# Side-chain substitutions in a minibinder against a Pedobacter response regulator

The target is a response regulator from Pedobacter, or possibly one domain of it. Its binding site combines exposed strands with neighboring helices and loops.

Target sequence: MFKKVLIAEDEDFMNDSLGAALEALGIVLEKCDYVSYCDDAFSRVKKAVRDGNPYELLITDLSFKEDFRKQEIPSGSELIKAVREIQPDIKVLVFSVTDLKTTADSLFSGLGINGYVPKNRGAKVHFRSAIQAIYQGKLFYPPNLKRTKGDGIIYELTSTEVIIINLIAEGRSQKWVADYLKEHTIIPYSLSSVEKALSRLKTVFDVSTLAQLICHFKDRGII

The binder has 64 residues and meets this site mainly through a helix and two strands.

Starting binder sequence: MSPEEQRRLFRLGLEGAERMQRRAEARNRREGPRFQATPFVHPAESDDPDLLDVTLRIEFYRPR

Co-folded model of the target and the binder:
Amino acid sequence: MFKKVLIAEDEDFMNDSLGAALEALGIVLEKCDYVSYCDDAFSRVKKAVRDGNPYELLITDLSFKEDFRKQEIPSGSELIKAVREIQPDIKVLVFSVTDLKTTADSLFSGLGINGYVPKNRGAKVHFRSAIQAIYQGKLFYPPNLKRTKGDGIIYELTSTEVIIINLIAEGRSQKWVADYLKEHTIIPYSLSSVEKALSRLKTVFDVSTLAQLICHFKDRGII
Amino acid sequence: MSPEEQRRLFRLGLEGAERMQRRAEARNRREGPRFQATPFVHPAESDDPDLLDVTLRIEFYRPR
Repeated sequence: MFKKVLIAEDEDFMNDSLGAALEALGIVLEKCDYVSYCDDAFSRVKKAVRDGNPYELLITDLSFKEDFRKQEIPSGSELIKAVREIQPDIKVLVFSVTDLKTTADSLFSGLGINGYVPKNRGAKVHFRSAIQAIYQGKLFYPPNLKRTKGDGIIYELTSTEVIIINLIAEGRSQKWVADYLKEHTIIPYSLSSVEKALSRLKTVFDVSTLAQLICHFKDRGII
Repeated sequence: MSPEEQRRLFRLGLEGAERMQRRAEARNRREGPRFQATPFVHPAESDDPDLLDVTLRIEFYRPR
């Protein structure tokens, strides 16, 4: 588990229940560095890199309250950008009141964050799941973020659809795929379920035949 | 779905999604970015909050 963690957040948002979630993961709160300002967070990262003992994980909010103290880094977004310039490999978890899909998506694509958790009723569970996924080198995306009207063509495949399309691309029949799913206890595994999944994919990618679907994926270099 | 079945689905789904991601990345290196395939981990649809699933997001790059 992560051993050197920096938390950049207003103390009002870091409560005992989130601390309990960190301790359940084996992160000792007394060993975490906690700062309330982005400038202090950046100074800590710079020092840690200079000293050859870099932080493994940055947990940051996006919005920080202004006060009389002059700040060169006014937001979590600017903090992440500055940190990425001096430590490109640091893991970043954003913990924010914002629950918009477009905000999360822009942070993943533009700033290379590793996880996003909105501050809501499920936050403790998602926070734990996010840290576990990030530690394993995965990206964490929270459920049920609010959509705005789409800004491009985005397709989302389920885990089962990924398995099915990879096997079909290997030249397996739909019946063989169903038998494979059954053997591995991947529910649903009926032939009709496989046919339904492929029909959904054909609709999503606006093609009429399975061959066209496979050609679509091969033309993009995905399979 | 049992927890063991969900963990198996997650493992196999993630392996497949990461394979597709690596293929897309390799193509983008050869021919320039055209689209991206990104696996995202999230909680499964389950009463058990520790169970995970994966979604593969495929998006086109839009050239300027």

All structures and binding outcomes here come from calculation, and none has been measured. Each variant is built on and compared with the reference, the best design up to that point, beginning with the starting binder. Target residues are labelled as such; all others belong to the binder.

## R8→Y

What happens when tyrosine replaces this helix arginine?

Result: The variant is predicted to bind more weakly, so R8 stays. Both side chains lie against target H184, but arginine hydrogen-bonds to its backbone and tyrosine to its side chain. L12 also loses contact with that histidine, suggesting that the ring disturbs local packing.

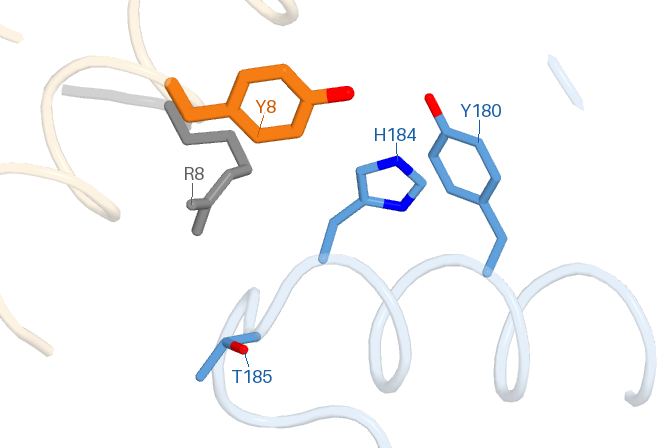
R8→Y beside target Y180, H184 and T185, with the old side chain gray, the new one orange and target residues blue. Dashes in these pictures mark polar contacts in a single prediction; the text goes by what most predictions agree on, which may be fewer bonds.

## L9→E

How does glutamate fare in place of this helix leucine?

Result: The modelled interaction gets much weaker, and L9 is retained. Leucine rests against target S159, whereas glutamate hydrogen-bonds to target S159 and T160 and touches target I186. Elsewhere, P43 loses target P143. The new hydrogen bonds may not repay the cost of drawing a charge out of water.

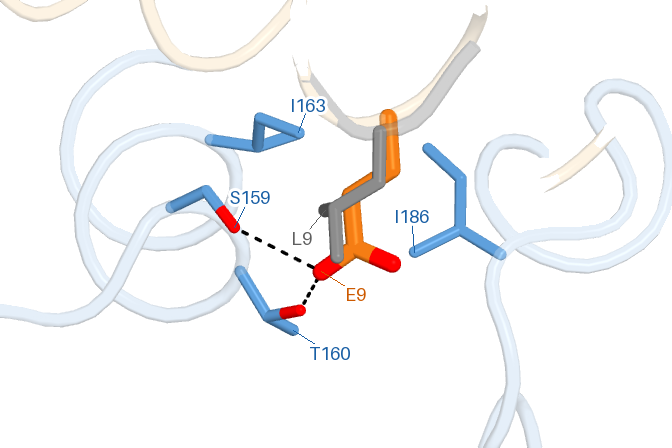
L9→E with target S159, T160, I163 and I186.

## P43→D/R62→Y

What follows from aspartate in the first strand and tyrosine in the terminal loop?

Result: Predicted binding is essentially unchanged, and the reference stands. Position 43 trades packing against target F140 and P143 for hydrogen bonds to target H126 and S129, perhaps an even exchange. R62 only grazes the target, and Y62 makes no lasting contact.

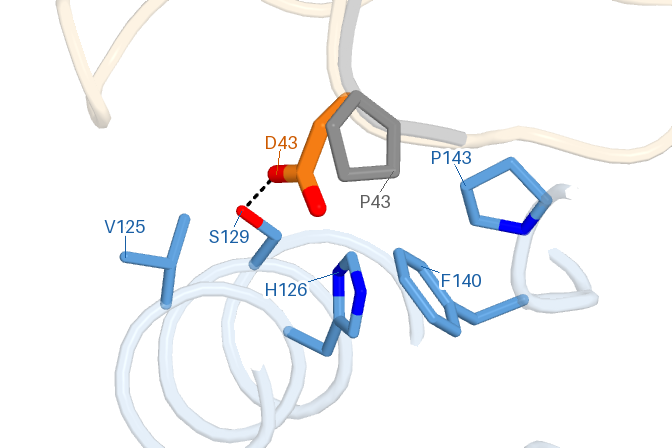
P43→D with target H126, S129, F140 and P143.

## A24→L/P43→V

How does the complex respond to leucine in the helix and valine in the first strand?

Result: The calculation strongly disfavors the pair, and neither is kept. In the reference, A24 just reaches target G221, while P43 lies against target F140 and P143. The variant cannot be placed reliably, so contacts cannot show which substitution is responsible.

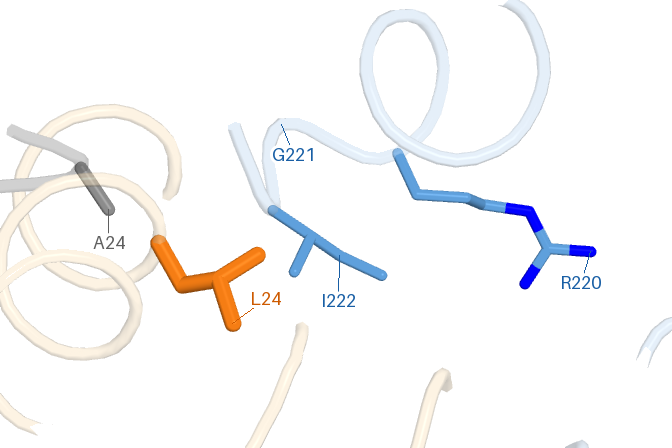
A24→L with target R220, G221 and I222.

## R23→P/A24→K

What do proline and lysine do at adjacent helix positions?

Result: They are predicted to destabilize the complex greatly and are dropped. R23 normally lies along target I222 and I223, with A24 near target G221. Proline removes that long side chain and could distort the helix, but the variant's placement is uncertain and lysine may contribute too.

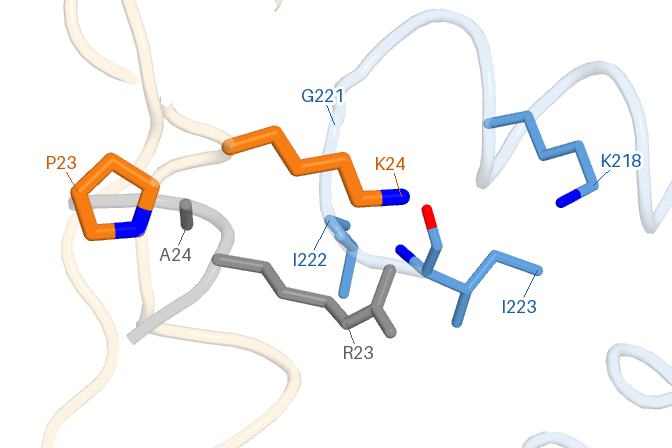
R23→P/A24→K laid onto the reference pose, near target K218, G221, I222 and I223.

## M20→Y

What is the effect of exchanging this helix methionine for tyrosine?

Result: The variant is predicted to bind far more weakly, so M20 remains. Methionine nestles among target I165, N166, F217, I222 and I223. Tyrosine gains target V162 and a hydrogen bond to target N166, but loses target I165, F217 and I223. A flexible chain probably fits this largely nonpolar pocket better than a rigid ring.

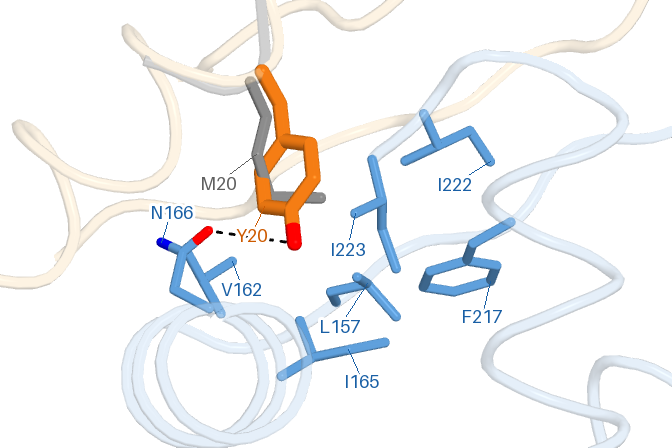
M20→Y among target V162, I165, N166, F217, I222 and I223.

## F60→P

How does proline compare with phenylalanine at the end of the second strand?

Result: It is predicted to strengthen binding, and P60 enters the reference. Proline keeps the contact with target I153 and gives up target R220, which I58 now touches. G16 gains a backbone hydrogen bond to target N166, and M20 exchanges target I223 for target V162. Removing the ring may let the binder settle better, although R27 and F35 lose some packing.

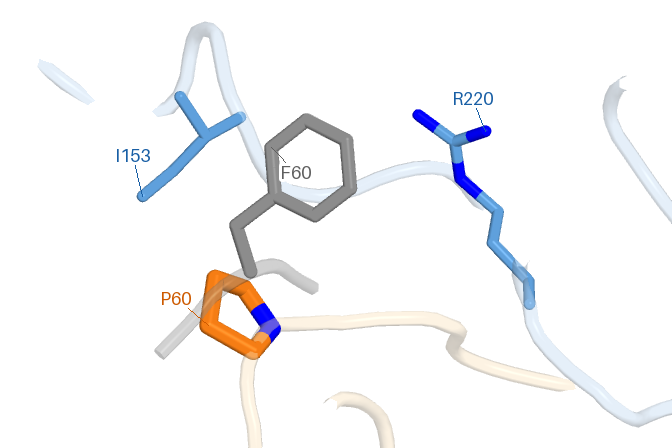
F60→P with target I153 and R220.

## L9→S/L56→V

What happens when leucines in the helix and second strand become smaller residues?

Result: The modelled interaction gets weaker, and both leucines stay. Position 9 moves from target S159 to target I186. V56 preserves backbone pairing with target L157 but no longer packs against it, and I58 loses target R220. Reduced nonpolar contact is a plausible cause, though neither substitution is isolated.

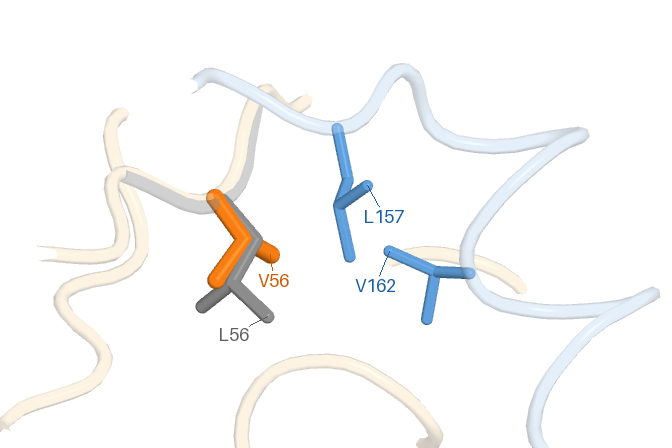
L56→V with target L157 and V162.

## E5→G

What does removing this side chain near the start of the helix do?

Result: Predicted binding stays about the same, and E5 is retained. Glutamate touches target T185, which glycine scarcely reaches. M1, L9 and L12 gain contacts with target I186, T160 and Y180, respectively, which may compensate.

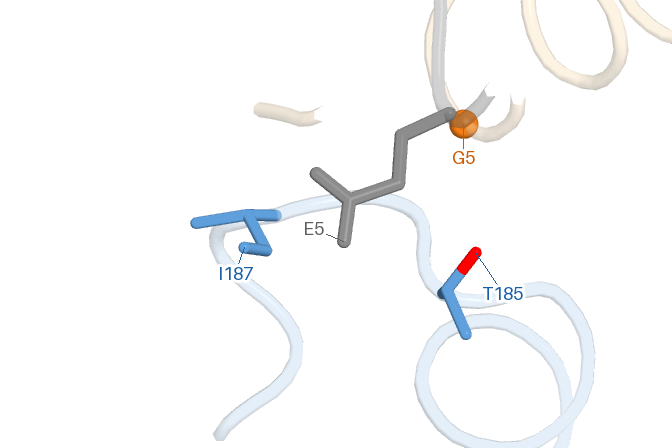
E5→G with target T185 and I187.

## E5→Y/A17→L

How do two larger side chains in the helix fare?

Result: The pair is predicted to weaken binding sharply and is set aside. Y5 leaves target T185 for target I186 and I187, hydrogen-bonding to the latter's backbone. L17 presses against target V162, which alanine only skims. However, L12, V54 and T55 lose packing with target I163, S159 and E156, respectively, so the added bulk may ease other parts of the binder away.

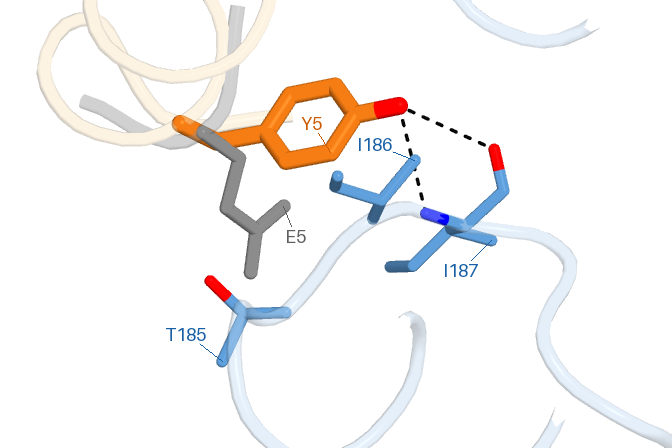
E5→Y with target T185, I186 and I187.

## E5→D/E59→P

What comes of a shorter acid in the helix and proline in the second strand?

Result: The variant is predicted to bind much more weakly, leaving the reference unchanged. Contacts from position 5 to target T185 and from position 59 to target I154 become marginal. The binder shifts, breaking the salt bridges from E18 to target K138 and from R19 to target E170. Proline may distort the strand here, but its effect cannot be separated from that of aspartate.

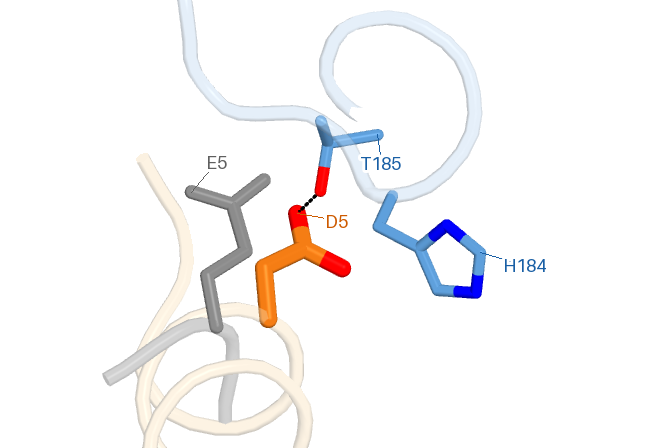
E5→D near target H184 and T185, with the reference binder laid onto the new pose.

## F35→H

How does histidine compare with phenylalanine in the first strand?

Result: It is strongly disfavored by the calculation, so F35 stays. Phenylalanine lies against target R220, and a smaller, more polar ring may be a poorer partner for arginine. This remains tentative because the variant has no dependable bound arrangement.

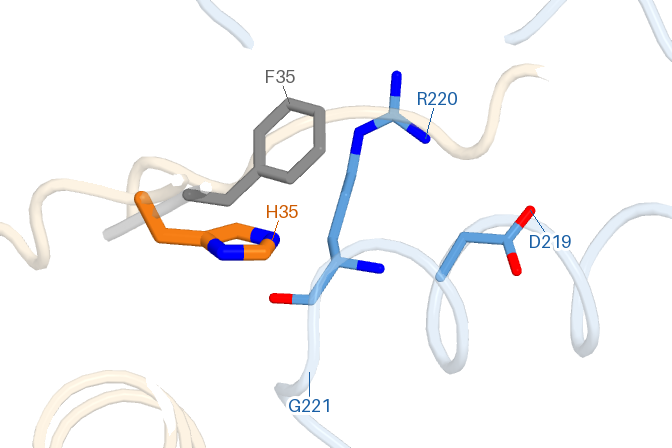
F35→H laid onto the reference pose, beside target D219, R220 and G221.

## L56→K/I58→L

What happens with lysine and leucine at these second-strand positions?

Result: The modelled interaction gets far weaker, and neither is adopted. In the reference, L56 contacts target L157 and V162, while I58 contacts target L157, R220 and I222. A charge in this mostly nonpolar patch could be costly, as could losing isoleucine's preference for strands. The variant's position is too uncertain to distinguish these explanations.

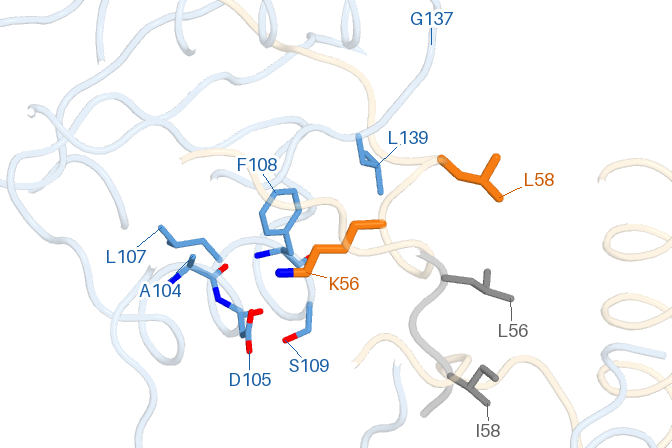
L56→K/I58→L laid onto the reference pose, with target residues including D105, F108, S109 and L139.

## A24→V/R57→K

What is the effect of valine in the helix together with lysine in the second strand?

Result: The variant is predicted to bind more tightly and becomes the reference. V24 keeps the backbone hydrogen bond with target G221 and adds packing against target G221 and I222. K57 still touches target E156, but loses arginine's salt bridges to target D105 and E156 and its packing with target Y141 and I154. It also avoids the nearby positive charge of target K101. Added packing or reduced repulsion could outweigh those losses.

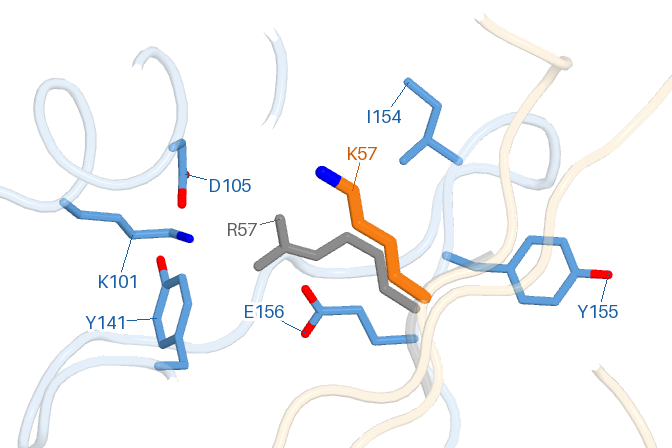
R57→K with target K101, D105, Y141, I154 and E156.

## V41→F/K57→R

What follows from phenylalanine in the first strand and a return to arginine in the second?

Result: The pair is predicted to stabilize the complex, and both join V24 in the reference. Like valine, F41 touches target K138 and pairs its backbone with target L139 and Y141. R57 recovers its salt bridges to target D105 and E156, despite again approaching target K101. Elsewhere, P49 gains a backbone hydrogen bond to target S129 and L52 meets target A133, while E18 loses its salt bridge to target K138. Either substitution, or both, could account for the gain.

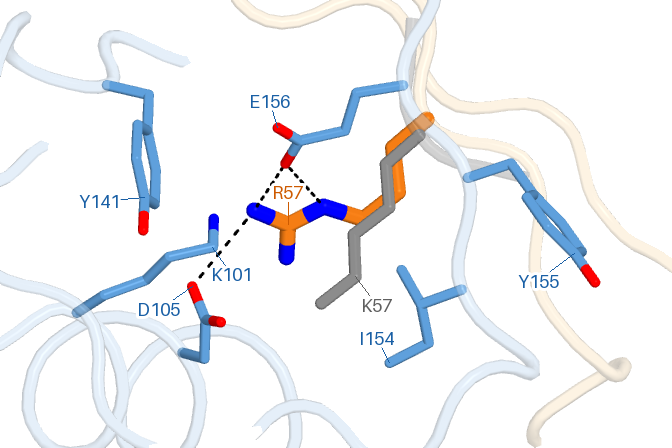
K57→R with target K101, D105, Y141, I154 and E156.

## F10→H/R34→T

How do histidine in the helix and threonine in the following loop fare?

Result: The calculation disfavors them, and the reference holds. F10 brushes target S159, whereas H10 brushes target K138. T34 loses arginine's faint contact with target D219. P43 also loses target P143, but other contacts form, so the interface offers no clear explanation.

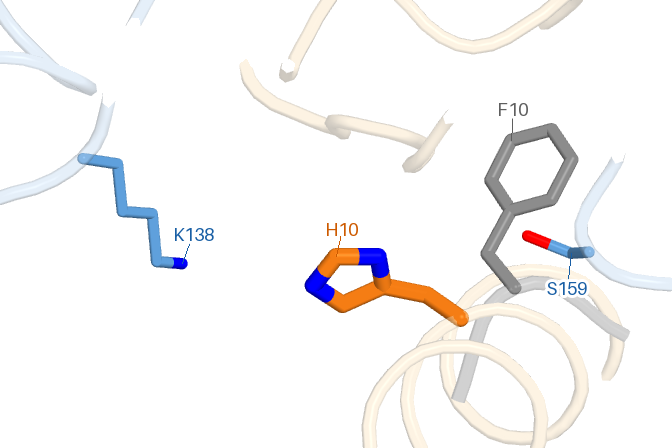
F10→H with target K138 and S159.

## R8→T/P43→W

What happens with threonine in the helix and tryptophan in the first strand?

Result: The variant is predicted to bind more weakly and is not kept. T8 loses arginine's hydrogen bond to the backbone of target H184 and its packing against target H184 and I186. W43 retains proline's partners, target H126, F140 and P143, and adds target A123 and P142. A cost from losing R8 would agree with R8→Y, although tryptophan may also contribute.

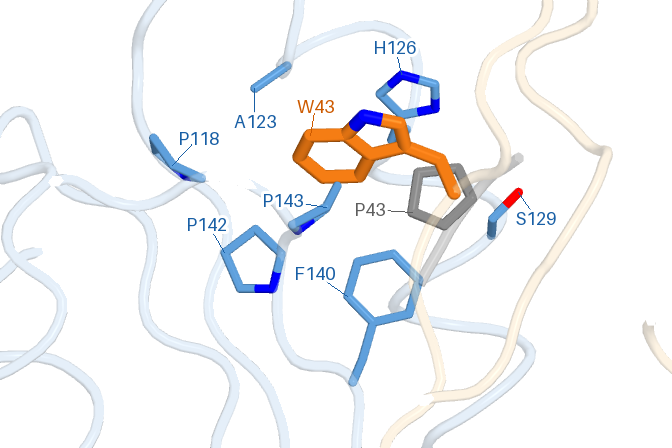
P43→W with target A123, H126, F140, P142 and P143.

## A24→V/V41→F/F60→P

The best design in the series carries these three substitutions relative to the start. It is predicted to bind much more tightly than the starting binder, and its interface is modelled with confidence.

Final binder sequence: MSPEEQRRLFRLGLEGAERMQRRVEARNRREGPRFQATPFFHPAESDDPDLLDVTLRIEPYRPR

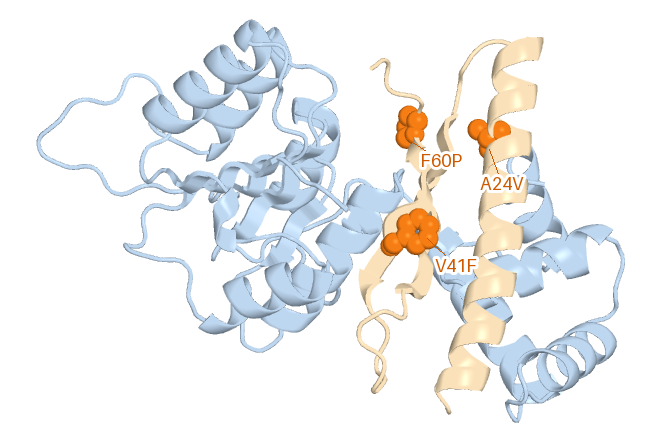
The final complex, with the target pale blue, the binder pale orange and the side chains of V24, F41 and P60 as orange spheres.

## What the predictions favor against this target

The favored design pairs backbones with both target strands: F41 with target L139 and Y141, and L56 and I58 with target L157 and Y155. Around this framework, the predictions favor nonpolar side chains at 56 and 58, phenylalanine over histidine at 35 beside target R220, and proline over phenylalanine at 60. Arginine at 57 reaches target D105 and E156, although lysine also appears in a favored variant.

Along the helix, the predictions favor arginine at 8 for the backbone of target H184, leucine at 9, and flexible methionine at 20 between target I165 and I222. Valine at 24 and phenylalanine at 41 are favored together, with their separate contributions unknown. The side chain at 5 appears dispensable.

The clearest things to avoid are an acid at 9, tyrosine at 8 or 20, and histidine at 35. Proline at 23 or 59 and lysine at 56 are also suspect, though each occurs only alongside another substitution. Extra bulk or a new hydrogen bond does not by itself improve predicted binding, and is best weighed against the packing lost elsewhere.